# Shaping a nanobody against an SCP2 domain

The target is an SCP2 sterol-binding domain-containing protein from Actinomycetota. All structures and binding effects described here are computed, not measured.

Target sequence: MTTGTSERRRSPAAAFFDDLAGRGCEPLLKNVSGTIRFDLDDGGRVEHWSVSIDEGDVAVSHSRARADAVIRLAKSTFEGMIGGRVNAMAATLRGELVAEGDLSLMTMFQRVFPGPAGT

Starting nanobody: EVQLVESGGGLVQTGGSLRLSCTASGSISDFYATGWYRQVPGTQYELVAGIYSDGFTEYEDSVKGRFTISRDNAKNTLYLQMNSLKPEDTGMYYCAGRRSFRKGSSWGQGTQVTVSS

Backbone model:
């Protein structure tokens, strides 16, 4: 019944980040350290999701602090990506997201998104 | 500003092969994602294949097993090997790329691929 905190119901984006944090060490990221911030634009209101990775150990917060990489996109696009309705590579190449900072960190992180190869 | 220039399009019979090339005027290694789009007549642009700078590849379902994308950073060139071509592969093929901290994508001018019966 209750899903947590998304105006009383947790959004798909919040659920994704909560699940990611709950995994503990993510094996796909075990050689990765750094911080990636996702700035999700929801109708002019920006949600900040900061993902800190320490050799695969993932922590998530709403920090607006500087990060090693920042990815900005519409919240609806992000939710389409995690729900499998929007192909992440296609959205990237169409320019539907803006990425700044550490390219290698960004490319390594994309592996944790649910993708066609996963299911 | 990096320019992308496609080549290798042409007329080929069903079952044939073509290799498309996309040459960057600057360093292709500055792109964290590069790929090929096509516009089949009467349709919207669709992603054909993409490759991230770390080598991760992705393909549109109808081309899996027939097309192969690759990057040669030393030659500043992105390739699309297209095998077992079908008439429905006919269209204008565009090279595209995304660099960090930039809005929008870099696009080439397109190269025509026509597959005859």
């Amino acid at each position: 019944m209750t899903t947590g905190t998304s105006e009383r119901r947790r959004s798909p984006a919040a659920a994704f980040f909560d699940d990611l944090a709950g995994r503990g060490c993510e094996p796909l990221l075990k050689n990765v350290s750094g911080t990636i911030r996702f700035d999700l634009d929801d109708g002019g209101r920006v949600e900040h999701w900061s993902v800190s990775i320490d050799e695969g150990d993932v922590a998530v917060s709403h920090s607006r602090a500087r990060a090693d990489a920042v990815i900005r996109l519409a919240k609806s696009t992000f939710e389409g990506m995690i729900g499998g309705r929007v192909n992440a590579m296609a959205a990237t190449l169409r320019g539907e997201l803006v990425a700044e900072g550490d390219l290698s960190l960004m490319t390594m992180f994309q592996r944790v998104f649910p993708g066609p190869a996963g299911t | 500003e990096v320019q992308l220039v496609e080549s290798g399009g042409g007329l080929v019979q069903t079952g044939g092969s073509l290799r498309l090339s996309c040459t960057a005027s600057g360093s292709i290694s500055d792109f964290y994602a590069t790929g090929w789009y096509r516009q089949v007549p009467g349709t919207q642009y669709e992603l054909v294949a993409g490759i991230y700078s770390d080598g991760f590849t992705e393909y549109e379902d109808s081309v899996k097993g027939r097309f192969t994308i690759s990057r040669d950073n030393a030659k500043n060139t992105l390739y699309l090997q297209m095998n077992s071509l079908k008439p429905e592969d006919t269209g204008m093929y565009y090279c595209a790329g995304r660099r960090s901290f930039r809005k929008g994508s870099s696009w080439g001018q397109g190269t025509q691929v026509t597959v005859s019966s």

Numbering runs sequentially along each chain rather than by an antibody scheme.

The nanobody sits across two target helices and the strand between them. Its framework residues Y37 and L47 meet the helix carrying M89, A90 and L93, while Y32 in CDR1 rests against target T92, A99 and L103. In CDR2, Y52 touches target M89 and Q110, D54 pairs with target R111, and E58 hydrogen-bonds to target N87. CDR3 holds the target's backbone through R98, F101 and S105.

## 1. S100A

The CDR3 swap S100A leaves predicted affinity about the same. Serine only grazes the target around A99 and E100, while alanine settles against target L103. That small hydrophobic contact brings no clear gain, so the starting design remains the current lead.

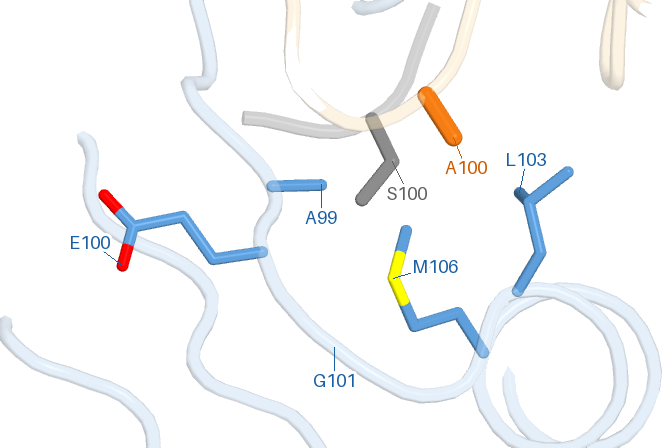
S100A near target A99 and L103, with the old side chain gray, the new one orange and target residues blue. Throughout, dashed lines are the polar contacts of just the one model drawn; some don't hold up in repeat predictions, and the text doesn't count them.

## 2. Y32V, F56I, E58T

Predicted affinity is lower with Y32V, F56I and E58T. The candidate has no reliable pose, so its contacts are unknown. Valine may be too short to span target T92, A99 and L103 as tyrosine does, but either CDR2 swap could also contribute.

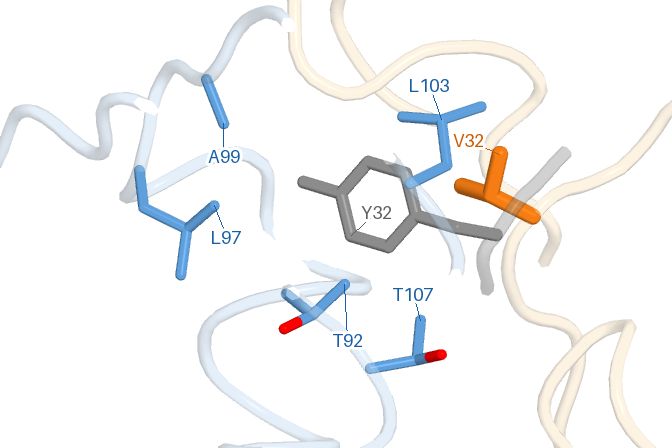
Y32V beside target T92, A99 and L103.

## 3. E58S, F101S, S105T

Together, E58S, F101S and S105T give higher predicted affinity and become the current lead. In CDR2, S58 keeps the contacts with target N87 and M89 without a charge. In CDR3, S101 meets target V98 and bonds to the A99 backbone, while T105 keeps the bond to target L93 but loses G95. Binder A33 and F56 gain contact with target L93 and M89, respectively, suggesting a closer hydrophobic fit that no single swap can claim.

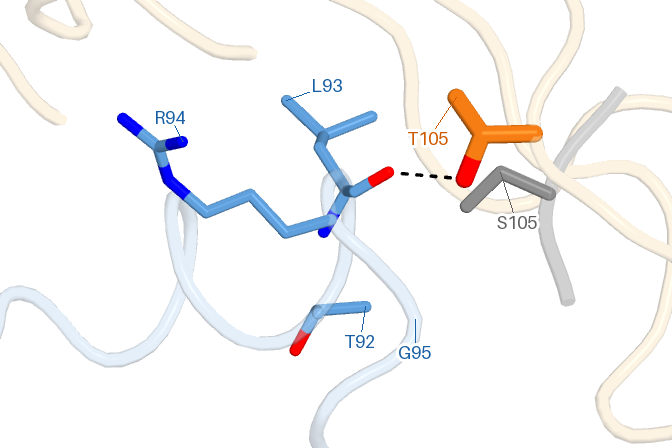
S105T beside target L93, R94 and G95.

## 4. D54T, R98N, S100A

Predicted affinity is higher with D54T, R98N and S100A, and all three carry forward. T54 trades a hydrogen bond to target T107 for packing against S104 and T107. The shorter N98 lies against target T92 and L93 instead of G95, and A100 pairs backbone to backbone with target A99. Binder Y32 also gains a bond to target T107. Shedding two charges may suit this largely uncharged patch, though the contributions cannot be separated.

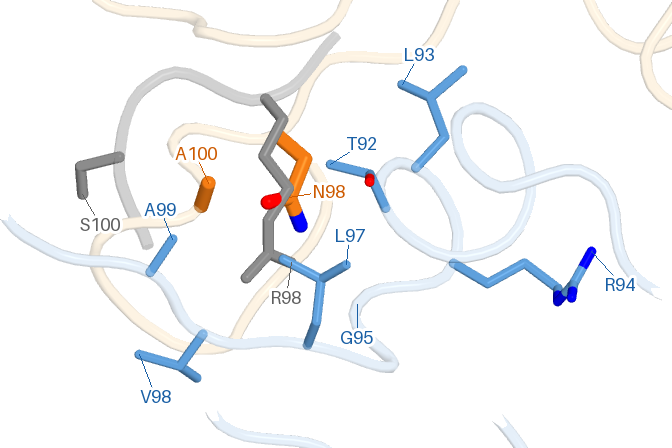
R98N and S100A with target T92, L93 and A99.

## 5. I51Y

I51Y in CDR2 lowers predicted affinity. Either side chain only brushes target M89, but binder S58 loses its contact with that methionine. The larger ring perhaps disturbs the loop.

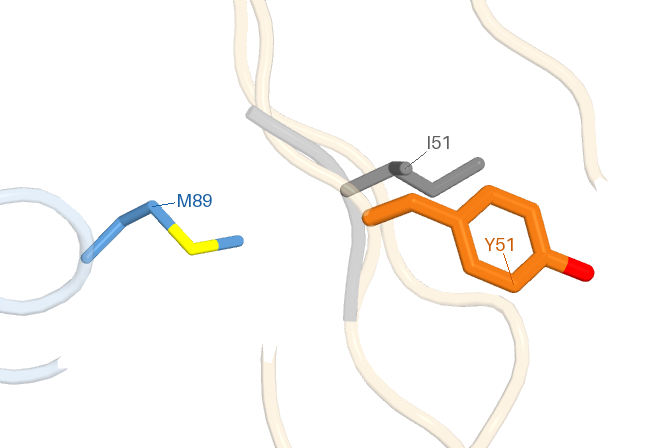
I51Y near target M89.

## 6. Y32F, Y52L, F56Y

The candidate carrying Y32F, Y52L and F56Y has lower predicted affinity. F32 keeps its packing but lacks the hydroxyl that bonds to target T107. L52 loses hydrogen bonds to target Q110 and the M89 backbone. Y56 spreads across target M89, T107 and Q110, apparently without making up the difference.

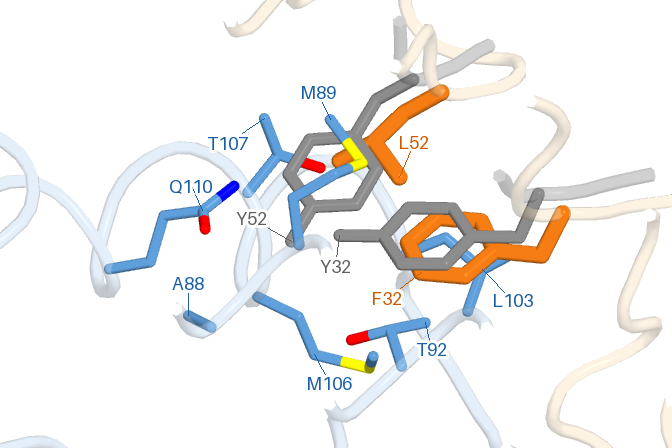
Y32F and Y52L among target M89, T107 and Q110.

## 7. Y52L

On its own, Y52L also gives lower predicted affinity. Leucine still touches target M89 but gives up the hydrogen bonds and the packing against target T107 and Q110. Tyrosine probably suits this spot because its ring and hydroxyl together bridge the two helices.

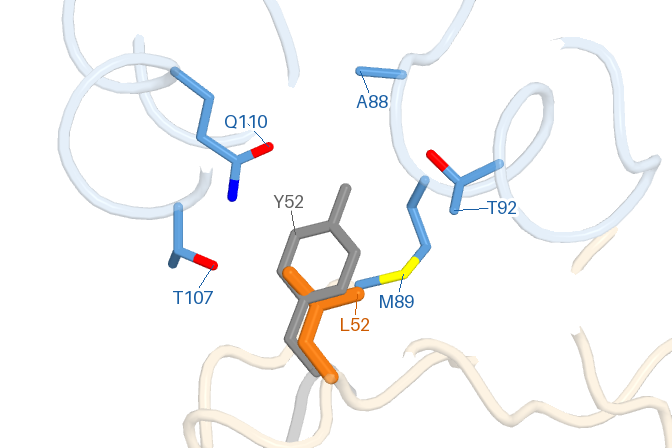
Y52L with target M89, T107 and Q110.

## 8. Y32F, G50D, A100I

With Y32F, G50D and A100I, predicted affinity is far lower. No dependable pose emerges. Binder G50 lies near target M89, where aspartate could bury a charge, and isoleucine could upset the backbone pairing with target A99. Both explanations are conjecture.

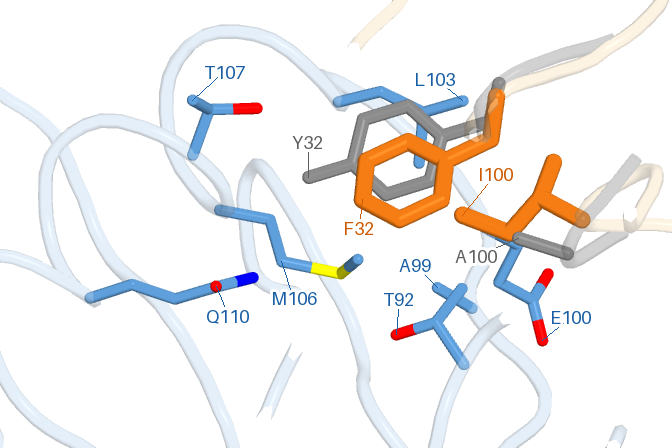
Y32F and A100I laid onto the earlier design's pose, near target A99, L103 and T107.

## 9. T34W

Predicted affinity is lower after T34W in CDR1. Tryptophan, like threonine, hardly reaches target L93, so its bulk probably acts indirectly. Binder Y32 loses its bond to target T107, and the backbone pairing with target A99 slips from binder A100 to S101.

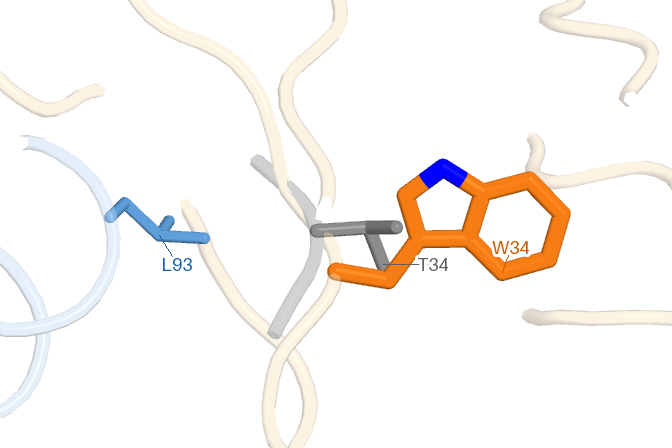
T34W near target L93.

## 10. F56D, S58N, S101G

Combining F56D, S58N and S101G lowers predicted affinity. D56 gains a salt bridge to target R111, and N58 preserves serine's contacts. However, the new glycine takes over the pairing with target A99 from binder A100, and binder Y32 loses its bond to target T107. That rearrangement may outweigh the new charge pair.

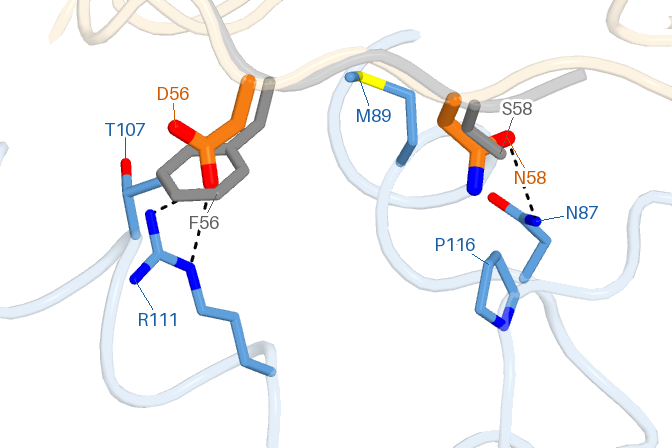
S58N and F56D with target N87, M89, T107 and R111.

## 11. S58N, S101G, K103R

S58N, S101G and K103R yield lower predicted affinity. N58 still meets target N87 and M89, but R103 in CDR3 largely loses lysine's contact with target V98. Again the pairing with target A99 moves to binder position 101 and Y32 loses its hydrogen bond, though the responsible swap is unclear.

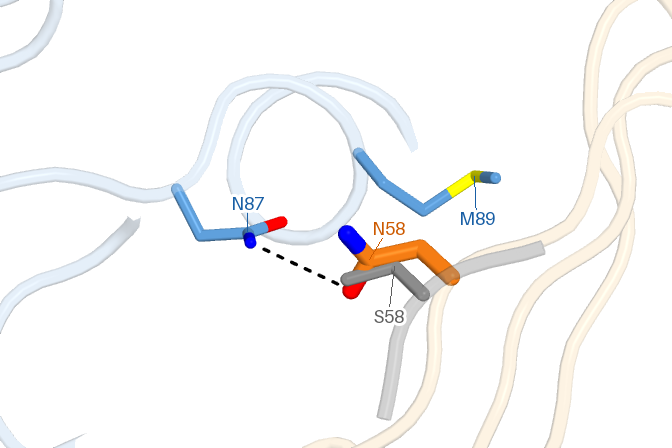
S58N beside target N87 and M89.

## 12. T34L, G35Y, T105L

Predicted affinity is far lower for T34L, G35Y and T105L, and the candidate cannot be placed with confidence. All three positions lie near target L93 in the current lead, with T105 bonding to its backbone. Enlarging them together plausibly crowds that leucine.

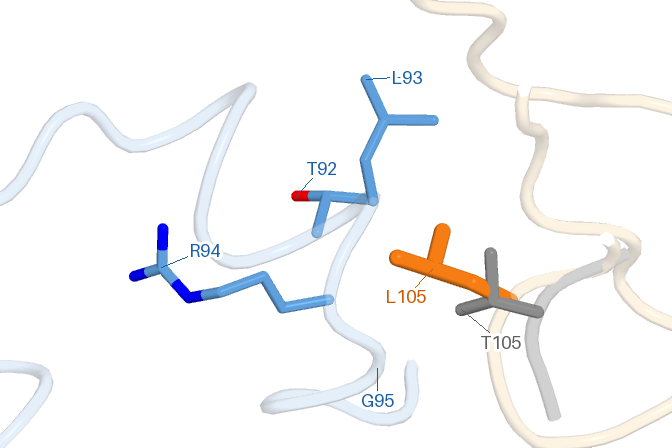
T105L laid onto the earlier design's pose, beside target L93 and R94.

## 13. Y32F, N98K, S101G

Y32F, N98K and S101G leave predicted affinity essentially unchanged and are not kept. F32 loses the bond to target T107 but adds contact with A99. K98 leaves target L93 and bonds to the L97 backbone, while the glycine takes over the pairing with target A99. Gains seem to balance losses, so neither the Y32 hydroxyl nor the A100 pairing looks indispensable.

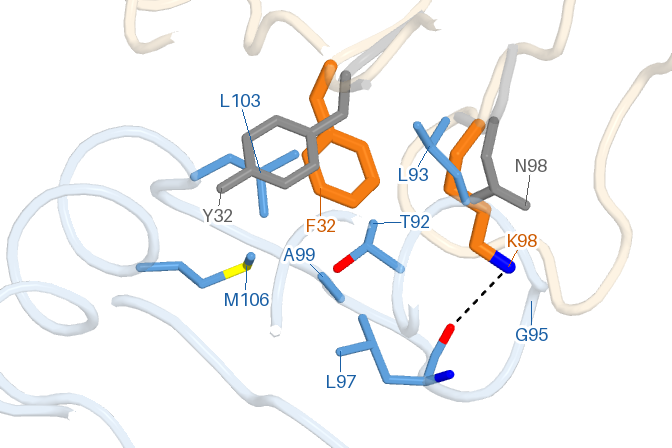
Y32F and N98K among target T92, L97, A99 and L103.

## 14. S58T, G97F, T105E

Predicted affinity holds about level with S58T, G97F and T105E, so the current lead stays. T58 loses the bond to target N87, E105 loses the one to target L93, and F97 merely skims that leucine. New bonds from binder T54 to target T107 and from binder N98 to the target's L93 backbone may compensate.

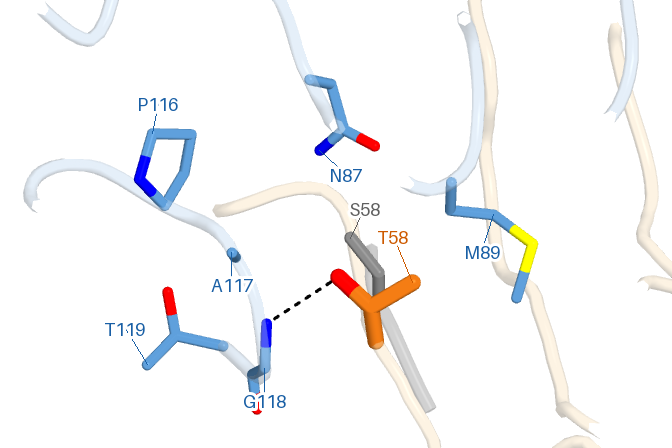
S58T beside target N87 and M89.

## 15. S101R

S101R gives higher predicted affinity and joins the current lead. Where serine scarcely meets target V98 and A99, arginine bonds to the backbone of target G101 and lies against L103. No salt bridge appears, so the benefit probably comes from reach, with a long aliphatic stem and a hydrogen-bonding tip.

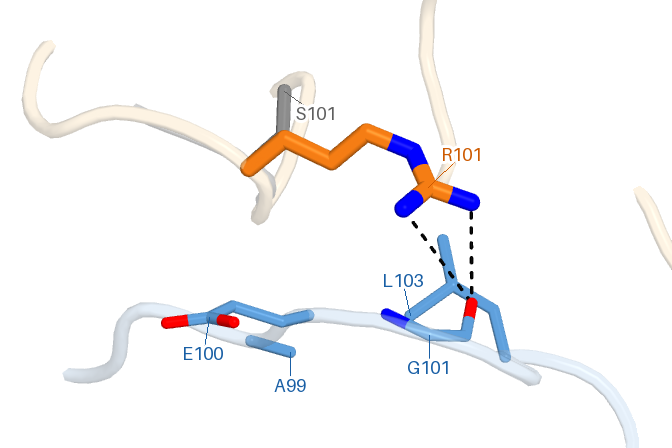
S101R with target G101 and L103.

## 16. G35M

The single CDR1 swap G35M makes predicted affinity far lower, with no trustworthy pose. Glycine has only glancing contact with target L93, so its value is probably the room it leaves, either for the target helix or within the nanobody's own fold.

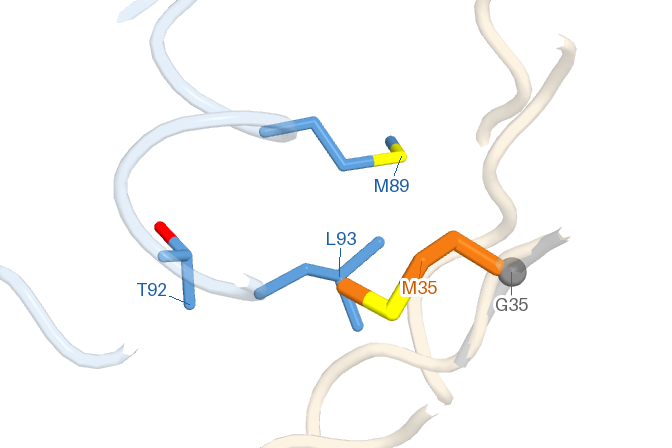
G35M laid onto the earlier design's pose, near target M89, T92 and L93.

## 17. Y32I, S58R, T105V

Far lower predicted affinity follows Y32I, S58R and T105V. I32 loses contact with target T92 and L103, along with the bond to T107. R58 no longer bonds to target N87, and V105, lacking a hydroxyl, releases the target's L93 backbone. Binder T54 and F56 also lose packing, suggesting that the interface loosens broadly.

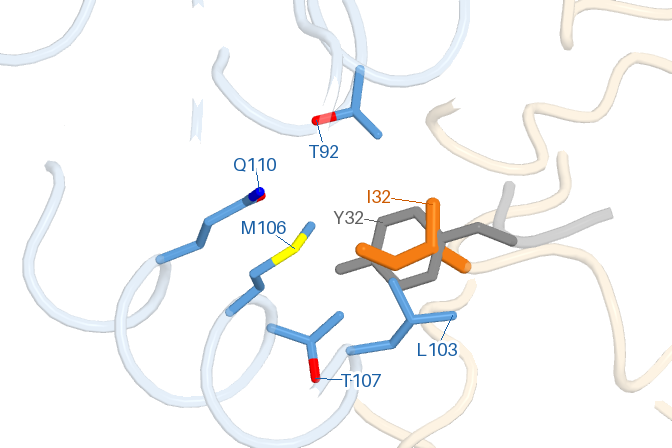
Y32I among target T92, L103, M106 and T107.

## The best design and what this target favors

The best design is candidate 15, which carries D54T, E58S, R98N, S100A, F101R and S105T relative to the start. Its predicted affinity is far higher than the starting design's, and its interface is modelled with confidence.

Final nanobody: EVQLVESGGGLVQTGGSLRLSCTASGSISDFYATGWYRQVPGTQYELVAGIYSTGFTSYEDSVKGRFTISRDNAKNTLYLQMNSLKPEDTGMYYCAGNRARRKGTSWGQGTQVTVSS

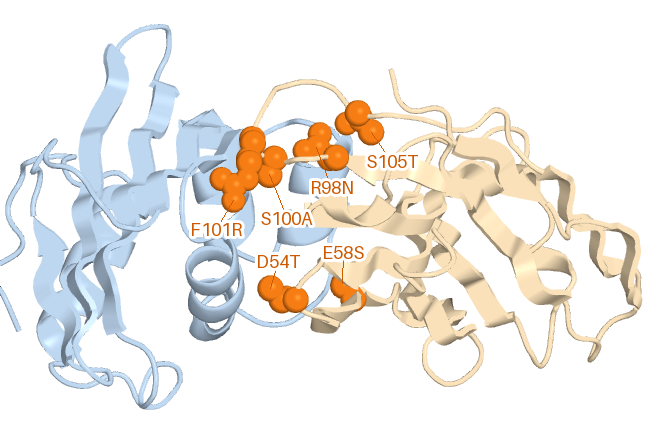
The final complex, with the target pale blue, the binder pale orange and side chains that differ from the start as orange spheres.

The predictions favor aromatic rings at binder positions 32 and 52, spanning the two target helices. Tyrosine outperforms leucine at 52, while phenylalanine is tolerated at 32 in one combination. Binder A33, Y37, L47 and F56 add a hydrophobic cover for target M89, A90 and L93.

Around that core, the predictions favor compact, neutral polar residues at binder positions 54, 58, 98 and 105, and an A100 whose backbone pairs with target A99, although these gains all come from grouped swaps. The one gain isolated to a single swap is the long arginine at 101, reaching target G101 and L103.

The modelled results argue most strongly for keeping glycine at binder position 35. They also disfavor large rings at 34 and 51 and, less certainly, branched aliphatic residues at 32. Positions that hardly touch this target are not necessarily free space for a larger side chain.